Researcher: The target is a YolD-like family protein from Paenibacillus: MYAVPKPTKTKKDSRPSRDDFELQELAEQLDEARESRTQLSFTIWRKPNTVKGIVTKMDPGTQRVHIQTSYEGILKVPFLDILRAEHFE

The starting binder is an antibody Fv: VH: QVQLQQSGPRLVRPSQTLSLTCAISGDSITRRARSWSWIRQSPSRGLEWLGRTYYRGRWSNDYAVSVKSRITVNPDTSRNQFTLQLNSVTPEDTALYYCARGRGIVVPDAFDYWGQGTLVTVSS VL: QSALTQPASVSGSPGQSITISCTGTSSDIGENDNLTWYQQHPDKAPKVLLYYVSVRFSGVSSRFSGSKSGNTASLTISGLQAEDQADYHCSSYAGGNTTVFGGGTKLTVL

Computed backbone of the complex, before any changes:
Amino acid sequence: MYAVPKPTKTKKDSRPSRDDFELQELAEQLDEARESRTQLSFTIWRKPNTVKGIVTKMDPGTQRVHIQTSYEGILKVPFLDILRAEHFE
Amino acid sequence: QVQLQQSGPRLVRPSQTLSLTCAISGDSITRRARSWSWIRQSPSRGLEWLGRTYYRGRWSNDYAVSVKSRITVNPDTSRNQFTLQLNSVTPEDTALYYCARGRGIVVPDAFDYWGQGTLVTVSS
Amino acid sequence: QSALTQPASVSGSPGQSITISCTGTSSDIGENDNLTWYQQHPDKAPKVLLYYVSVRFSGVSSRFSGSKSGNTASLTISGLQAEDQADYHCSSYAGGNTTVFGGGTKLTVL
């Protein structure tokens, strides 16, 4: 299992790779959170700060996950750019 | 484990409706992270995706442009199966027909399970 | 309206590496990561090898790898084995929420 908490390293600035198991787990986690309307904290490739919000849509036509944030409306983030998603305590 | 079992006639006359059924075991047709497609294969056209049905709180369908006016894909939740209806067939619809499960919330047609295939001949 | 173009056939010897190409438009391939590769043996249904251009499906050998450059995606098979003899198909999620397939490539292992 490989997890990258934040993208902080530049060596060609490549997005961390994940295998099929890791990507399937992430997709299922996000879909479950969408259904339950759970707020998550997202680590996104090339963003220095985590993004907080609720998944509102997972869009296969654009390969993007739509995240409703408190102040900026909906962010549309490529699924592969979501490195991890965490629950709040 | 997931299995897709196809059934339906193998000979259909021109102008009639081609009807096939795909029964699902080991999964539910209402599983939200999945979609249910029909794909056909012929020597002249290779693989050709025809259409899908999927559940995301309500049922939706997508159809290939080439058959959109003639195709219907219907879920049957009580029998955990889905059907293909292709109207007004011609000999050009002769092909090996597959049903398949699409595995992806954001990659909709990575088809990970396929039925056994049904060779349908359209001939007078 | 786009078609994905694959070579009709490719051959290689055991132990070699071979590459199968899949060429399309910018909307199908160049600007689109929603590309899948399938292996199909005679009289069998296709089997997923890679999706998202390069992500191996569970249980697929690391001998299979994928990449793209511009409007061309590539499947590379290293350490070619006799059981790799099969048809290989690419597919892309096209506009209008539809899927298109390439014409297929017959790989012969000599």

Where do they meet?

Modeller: Every structure and outcome here comes from computational prediction, with nothing measured. H: and L: mark the heavy and light chains, target residues have no prefix, and numbering is sequential along each chain.

The site includes an acidic helical stretch from Asp20 to Glu35, which also carries Leu23 and the positive Arg34. Nearby are hydrophobic Met58, Phe79 and Leu80, and a loop through Pro60 and Gly61 leading to Gln63. Each step mutates the best design so far, the parent, and is compared with it.

Researcher: What does H:Val106 to Ala do?

Modeller: This CDR-H3 valine rests against Met58 and Phe79. With alanine, predicted affinity falls sharply. No reliable pose emerges, but trimming two methyl groups probably leaves that hydrophobic patch poorly covered. Valine stays.

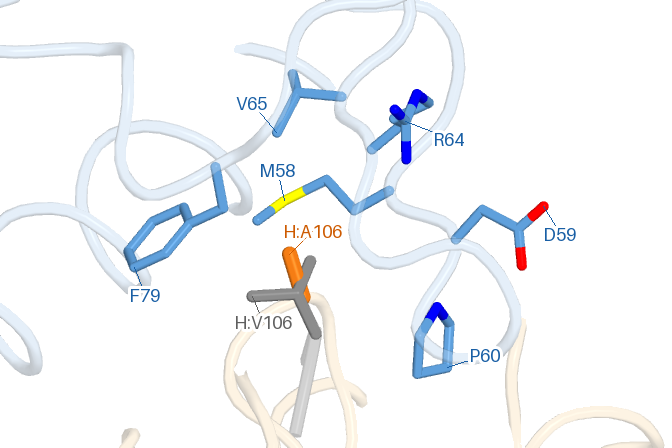
H:Val106 to Ala near Met58 and Phe79, with the old side chain gray, the new one orange and target residues blue. Each close-up shows one of several predicted models, with close polar atoms joined by dashes; the text counts only contacts that most of the models share.

Researcher: And H:Val106 to Lys?

Modeller: The same contacts with Met58 and Phe79 are at stake. The variant is expected to be a weaker binder and is set aside. Its placement is also uncertain, though a charged tip plausibly suits this nonpolar surface badly.

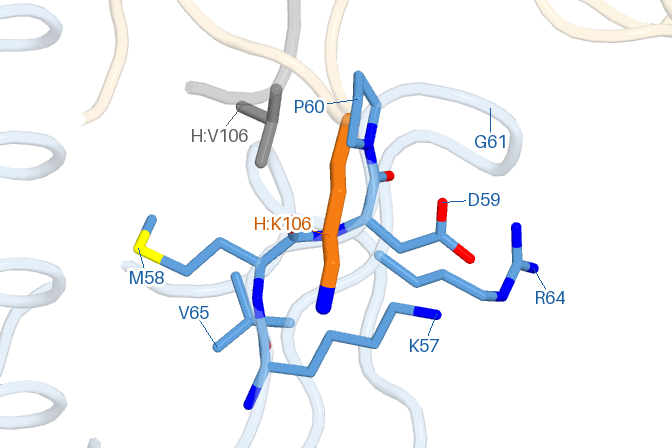
H:Val106 to Lys near Met58, Asp59 and Pro60, with the variant laid onto the parent's pose.

Researcher: What about H:Arg56 to Ser?

Modeller: This CDR-H2 arginine has no consistent contact with the target. The mutation is predicted to strengthen binding and enters the parent. Serine hydrogen-bonds to the target's Arg34, and H:Arg32 gains packing and a salt bridge with Asp31, while H:Ile105 loses Asp31 and L:Tyr52 loses Gln63. A small, neutral hydroxyl is probably a better neighbour for Arg34 than another long, positive side chain.

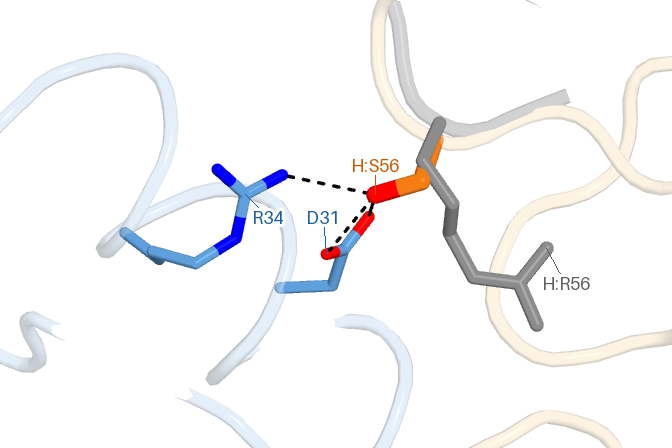
H:Arg56 to Ser beside the target's Asp31 and Arg34, with the old binder laid onto the new pose.

Researcher: How does H:Val106 to Trp fare?

Modeller: It replaces the valine on Met58 and Phe79 with a much larger residue. Predicted affinity is about the same, so valine remains. Tryptophan lies against Ala27 and Met58, and L:Tyr52 regains Gln63. Together, the three substitutions suggest that this position needs a hydrophobic side chain larger than alanine, with no reward for bulk beyond valine.

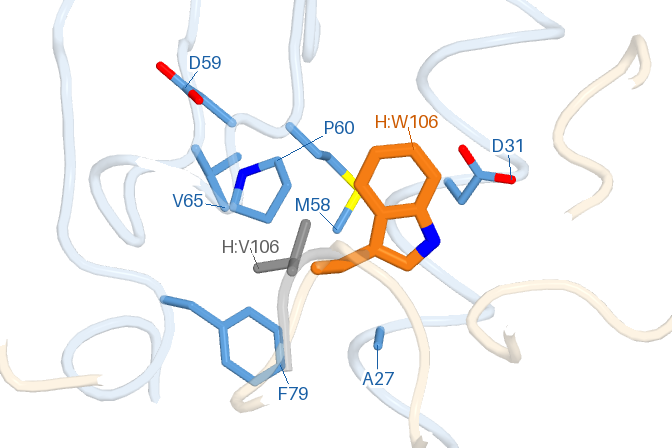
H:Val106 to Trp among Ala27, Met58 and Phe79.

Researcher: What happens with H:Arg103 to Asn?

Modeller: In the parent, this CDR-H3 arginine hydrogen-bonds to Gln24. Predicted binding hardly changes, and the parent stands. Asparagine only grazes Gln24, L:Tyr51 loses its hydrogen bond to Asp20, and L:Tyr52 picks up Gln63. Either those hydrogen bonds contribute little or the new packing offsets them.

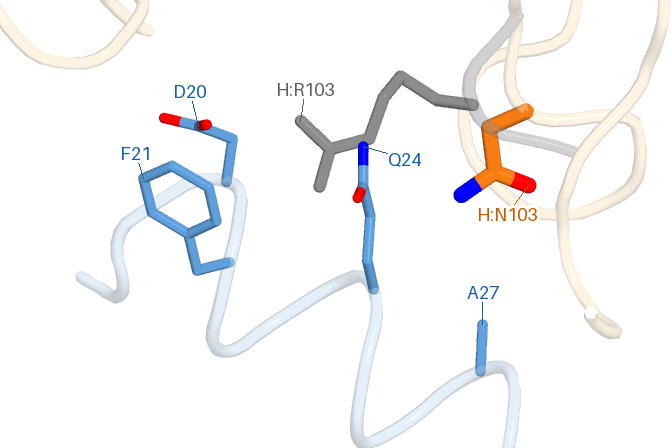
H:Arg103 to Asn near Asp20 and Gln24.

Researcher: On the light chain, what does L:Asn34 to Gly do?

Modeller: This CDR-L1 asparagine sits against Gln63. Predicted affinity rises, and glycine is carried forward. It makes only a glancing contact with Gln63, so the contacts do not explain the gain. Removing the side chain might relieve crowding or let the loop settle differently.

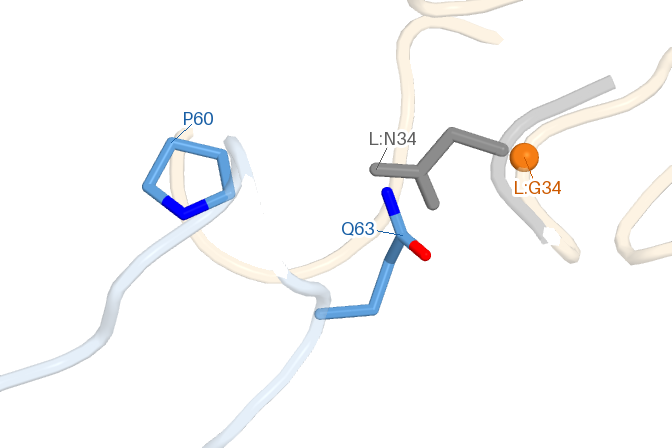
L:Asn34 to Gly beside Pro60 and Gln63.

Researcher: And L:Ser58 to Gly?

Modeller: This CDR-L2 serine hydrogen-bonds to Asp20 through both backbone and side chain. The variant is expected to bind about as well, and is not adopted. Glycine scarcely meets Asp20. The serine's bonds may bring little net benefit, as is common where water can substitute.

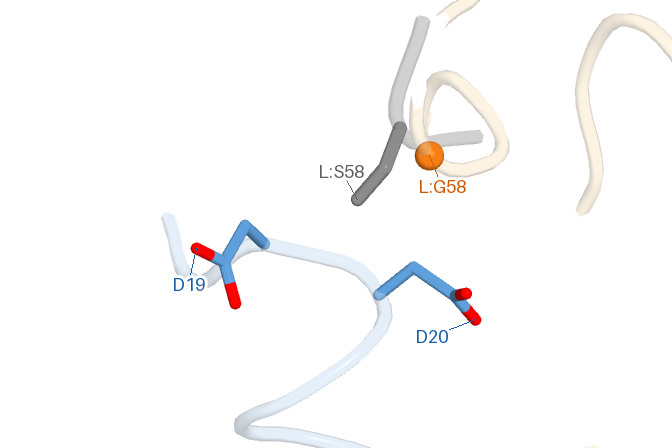
L:Ser58 to Gly next to Asp19 and Asp20.

Researcher: What comes of L:Asn97 to Glu?

Modeller: The asparagine, in CDR-L3, just brushes Pro60 and Gly61. The mutation is predicted to weaken binding and is dropped. Glutamate finds no lasting partner, although H:Ile105 gains contact with Pro60. An unpaired negative charge near a largely acidic site may be the cost.

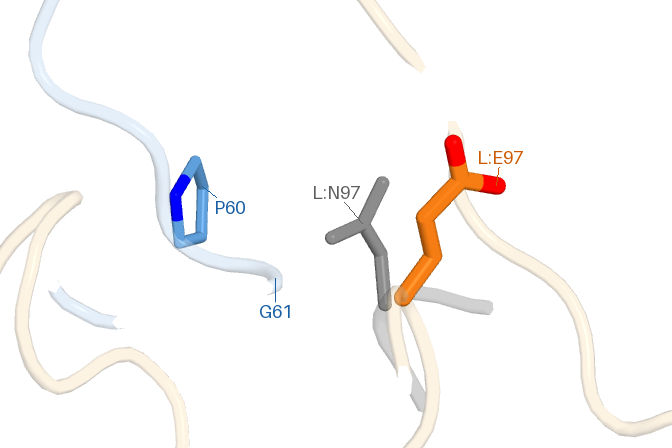
L:Asn97 to Glu near Pro60 and Gly61.

Researcher: How about L:Tyr93 to Arg?

Modeller: This CDR-L3 tyrosine covers Pro60 and Gly61. Predicted affinity stays roughly level, and tyrosine is retained. Arginine keeps only the Pro60 contact, while H:Arg103 gains packing against Asp20. The arginine's hydrocarbon stem may stand in for part of the ring.

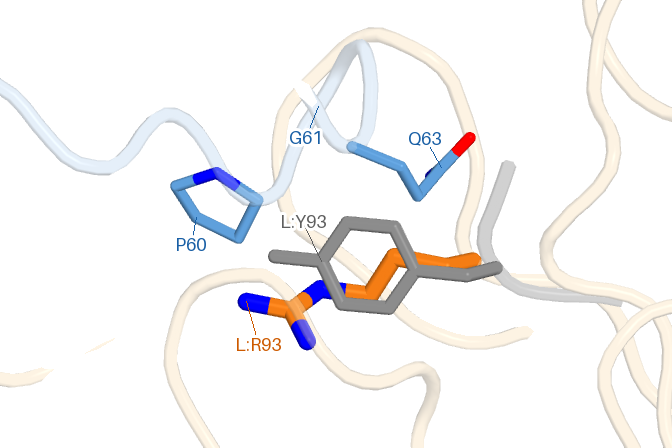
L:Tyr93 to Arg beside Pro60, Gly61 and Gln63.

Researcher: What does H:Gly57 to Ser change?

Modeller: This CDR-H2 glycine lightly touches Glu35. Predicted binding is essentially unchanged, so the parent stands. Serine hydrogen-bonds to the target's Arg34 and H:Arg32 settles against Glu28, but L:Ser58 loses its bonds to Asp20. Gains at one end of the helix may cancel losses at the other.

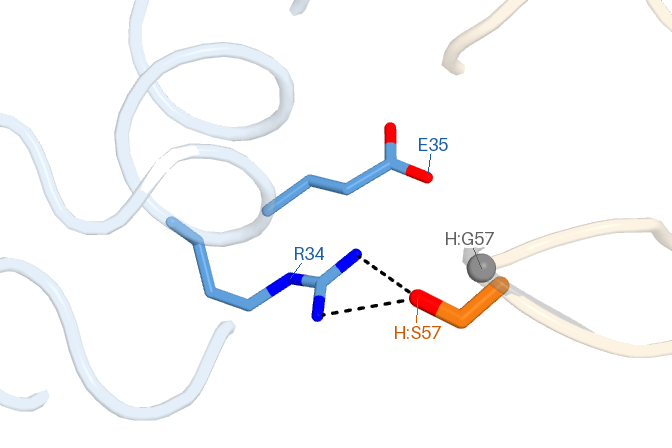
H:Gly57 to Ser near the target's Arg34 and Glu35.

Researcher: And L:Tyr93 to Met?

Modeller: This again replaces the ring over Pro60 and Gly61. The variant is expected to be a comparable binder and is not kept. Methionine holds on to Pro60, and the L:Gly34 backbone gains a hydrogen bond to Gln63. As with arginine, a side chain long enough to reach Pro60 seems sufficient.

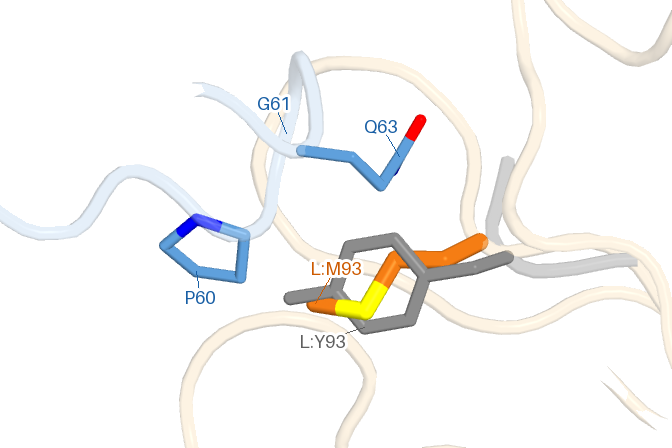
L:Tyr93 to Met with Pro60, Gly61 and Gln63.

Researcher: What happens with H:Pro108 to Lys?

Modeller: In this parent, the CDR-H3 proline leans on Gln63. Predicted affinity falls, so proline stays. Lysine makes no stable target contact. H:Val107 takes up Gln63, but L:Ser58 loses a hydrogen bond to Asp20 and L:Tyr93 leaves Gly61. Proline's rigid ring probably helps shape the loop as well as providing a compact packing surface.

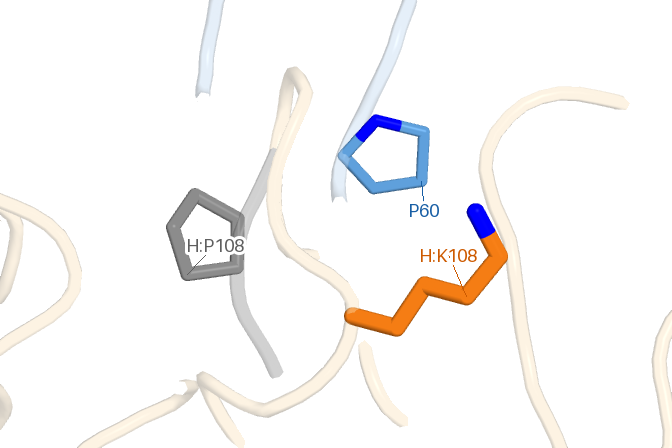
H:Pro108 to Lys near Pro60, with the old binder laid onto the new pose.

Researcher: What about L:Val55 to Leu?

Modeller: This CDR-L2 valine contacts Leu23. The variant is expected to be a much stronger binder and becomes the parent. Leucine reaches Leu80 instead, while L:Tyr51 now rests on Leu23. One extra carbon apparently lets the pair cover both target leucines, shielding more hydrophobic surface from water.

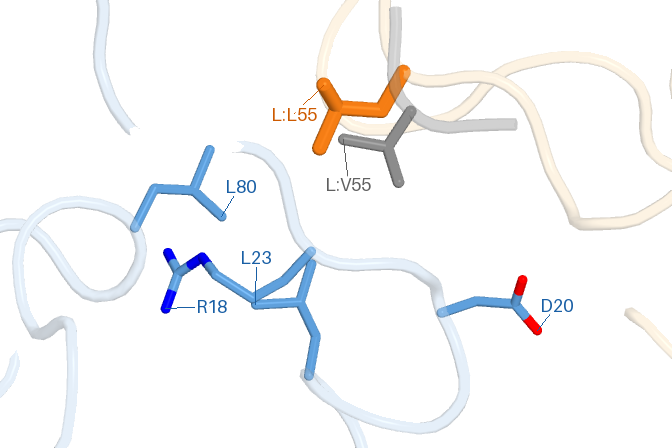
L:Val55 to Leu near Asp20, Leu23 and Leu80.

Researcher: How does L:Tyr51 to Gly fare?

Modeller: This framework tyrosine lies against Asp20 and Leu23. The mutation is predicted to weaken binding and is discarded. Glycine has no persistent target contact, and L:Leu55 loses Leu80. The ring likely supports its neighbour in addition to making its own contacts.

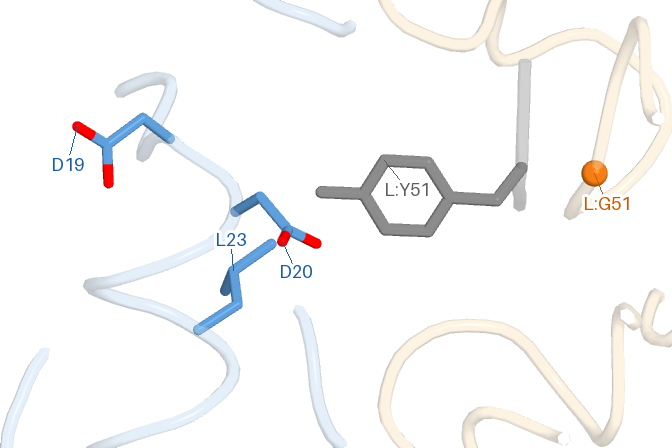
L:Tyr51 to Gly beside Asp19, Asp20 and Leu23.

Researcher: And H:Gly57 to Ala?

Modeller: The glycine still only skims Glu35. Predicted affinity barely moves, and glycine remains. Alanine grazes the target's Arg34, to which H:Ser56 loses its backbone hydrogen bond. H:Arg32 trades packing on Glu35 for Glu28 and gains a hydrogen bond to the Asp31 backbone. As with serine, contacts seem to rearrange without net benefit.

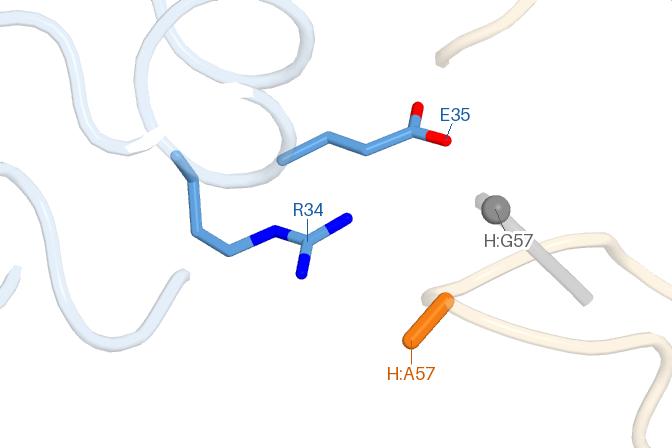
H:Gly57 to Ala near the target's Arg34 and Glu35.

Researcher: What does L:Tyr51 to Leu do?

Modeller: It swaps the ring on Asp20 and Leu23 for a branched hydrophobic side chain. Predicted affinity falls steeply, and tyrosine stays. Leucine hardly reaches Asp20, L:Leu55 again loses Leu80, and H:Arg32 loses its packing against Glu35. Hydrophobicity alone seems unable to replace tyrosine's shape and reach. The contacts do not clearly explain why leucine fares worse than glycine.

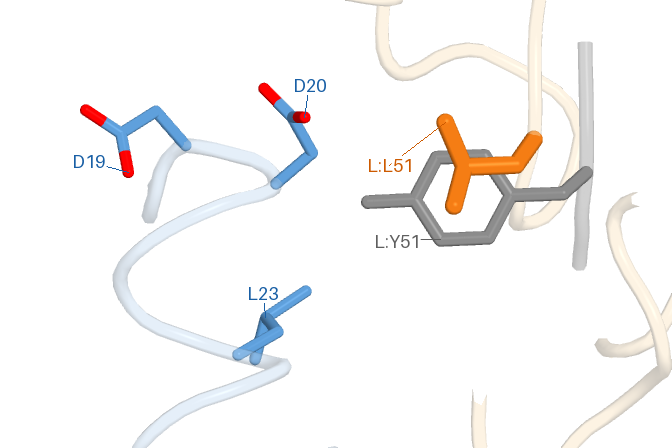
L:Tyr51 to Leu beside Asp19, Asp20 and Leu23.

Researcher: What about H:Arg32 to Leu?

Modeller: This CDR-H1 arginine lies along Asp31, Glu32 and Glu35, forming salt bridges with Asp31 and Glu35, though it is also near the target's positive Arg34. The variant is expected to be a far weaker binder and is not kept. Leucine makes only faint contact with Asp31, and the binder shifts. H:Ala33 loses Gln24, Ala27 and Glu28, while H:Tyr54 meets Gly61 and H:Ile105 meets Asp59 and Gln63. The salt bridges probably anchor CDR-H1 on the helix, outweighing any repulsion from Arg34.

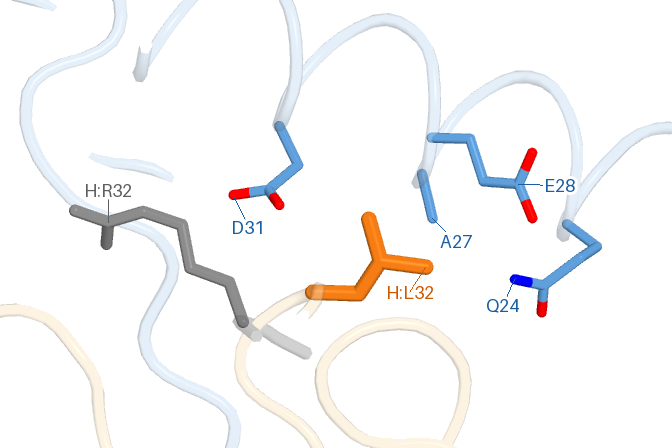
H:Arg32 to Leu near Gln24, Ala27, Glu28 and Asp31, with the old binder laid onto the new pose.

Researcher: Which design comes out best overall?

Modeller: The one combining H:Arg56 to Ser, L:Asn34 to Gly and L:Val55 to Leu. It is expected to be a much stronger binder than the start, and its interface is predicted with confidence.

Its sequence is: VH: QVQLQQSGPRLVRPSQTLSLTCAISGDSITRRARSWSWIRQSPSRGLEWLGRTYYSGRWSNDYAVSVKSRITVNPDTSRNQFTLQLNSVTPEDTALYYCARGRGIVVPDAFDYWGQGTLVTVSS VL: QSALTQPASVSGSPGQSITISCTGTSSDIGENDGLTWYQQHPDKAPKVLLYYVSLRFSGVSSRFSGSKSGNTASLTISGLQAEDQADYHCSSYAGGNTTVFGGGTKLTVL

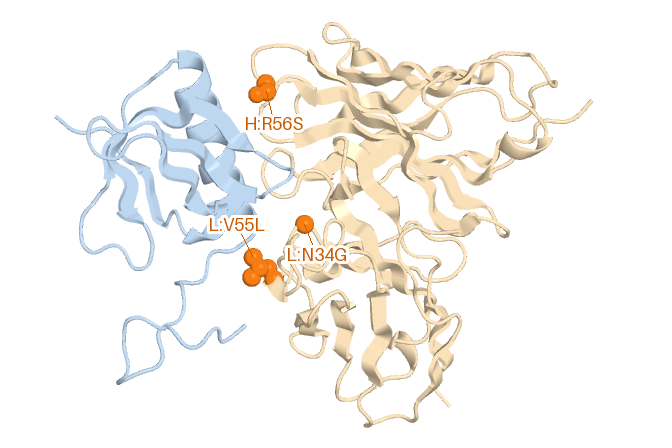
The whole final complex, with the target pale blue, the binder pale orange and side chains that differ from the start as orange spheres.

Researcher: So what does this target want from a binder?

Modeller: Along the acidic helix, the predictions favor positive charge where it can pair, notably H:Arg32 against Asp31 and Glu35. H:Arg31 and H:Arg34 also form salt bridges with Glu28, though no step tests them. Beside the target's Arg34, small, polar H:Ser56 is preferred to arginine.

On the hydrophobic surface, they favor a nonpolar side chain of at least valine's size at H:106 against Met58, and L:Tyr51 with L:Leu55 over Leu23 and Leu80. Near Pro60 and Gln63, they favor compact H:Pro108 and L:Gly34. Positions H:57, H:103, L:58 and L:93 tolerate the substitutions tried.

They argue against shrinking or charging H:Val106, replacing L:Tyr51 with glycine or leucine, trading H:Arg32 for leucine, and adding charges that find no partner, such as lysine at H:108 or glutamate at L:97.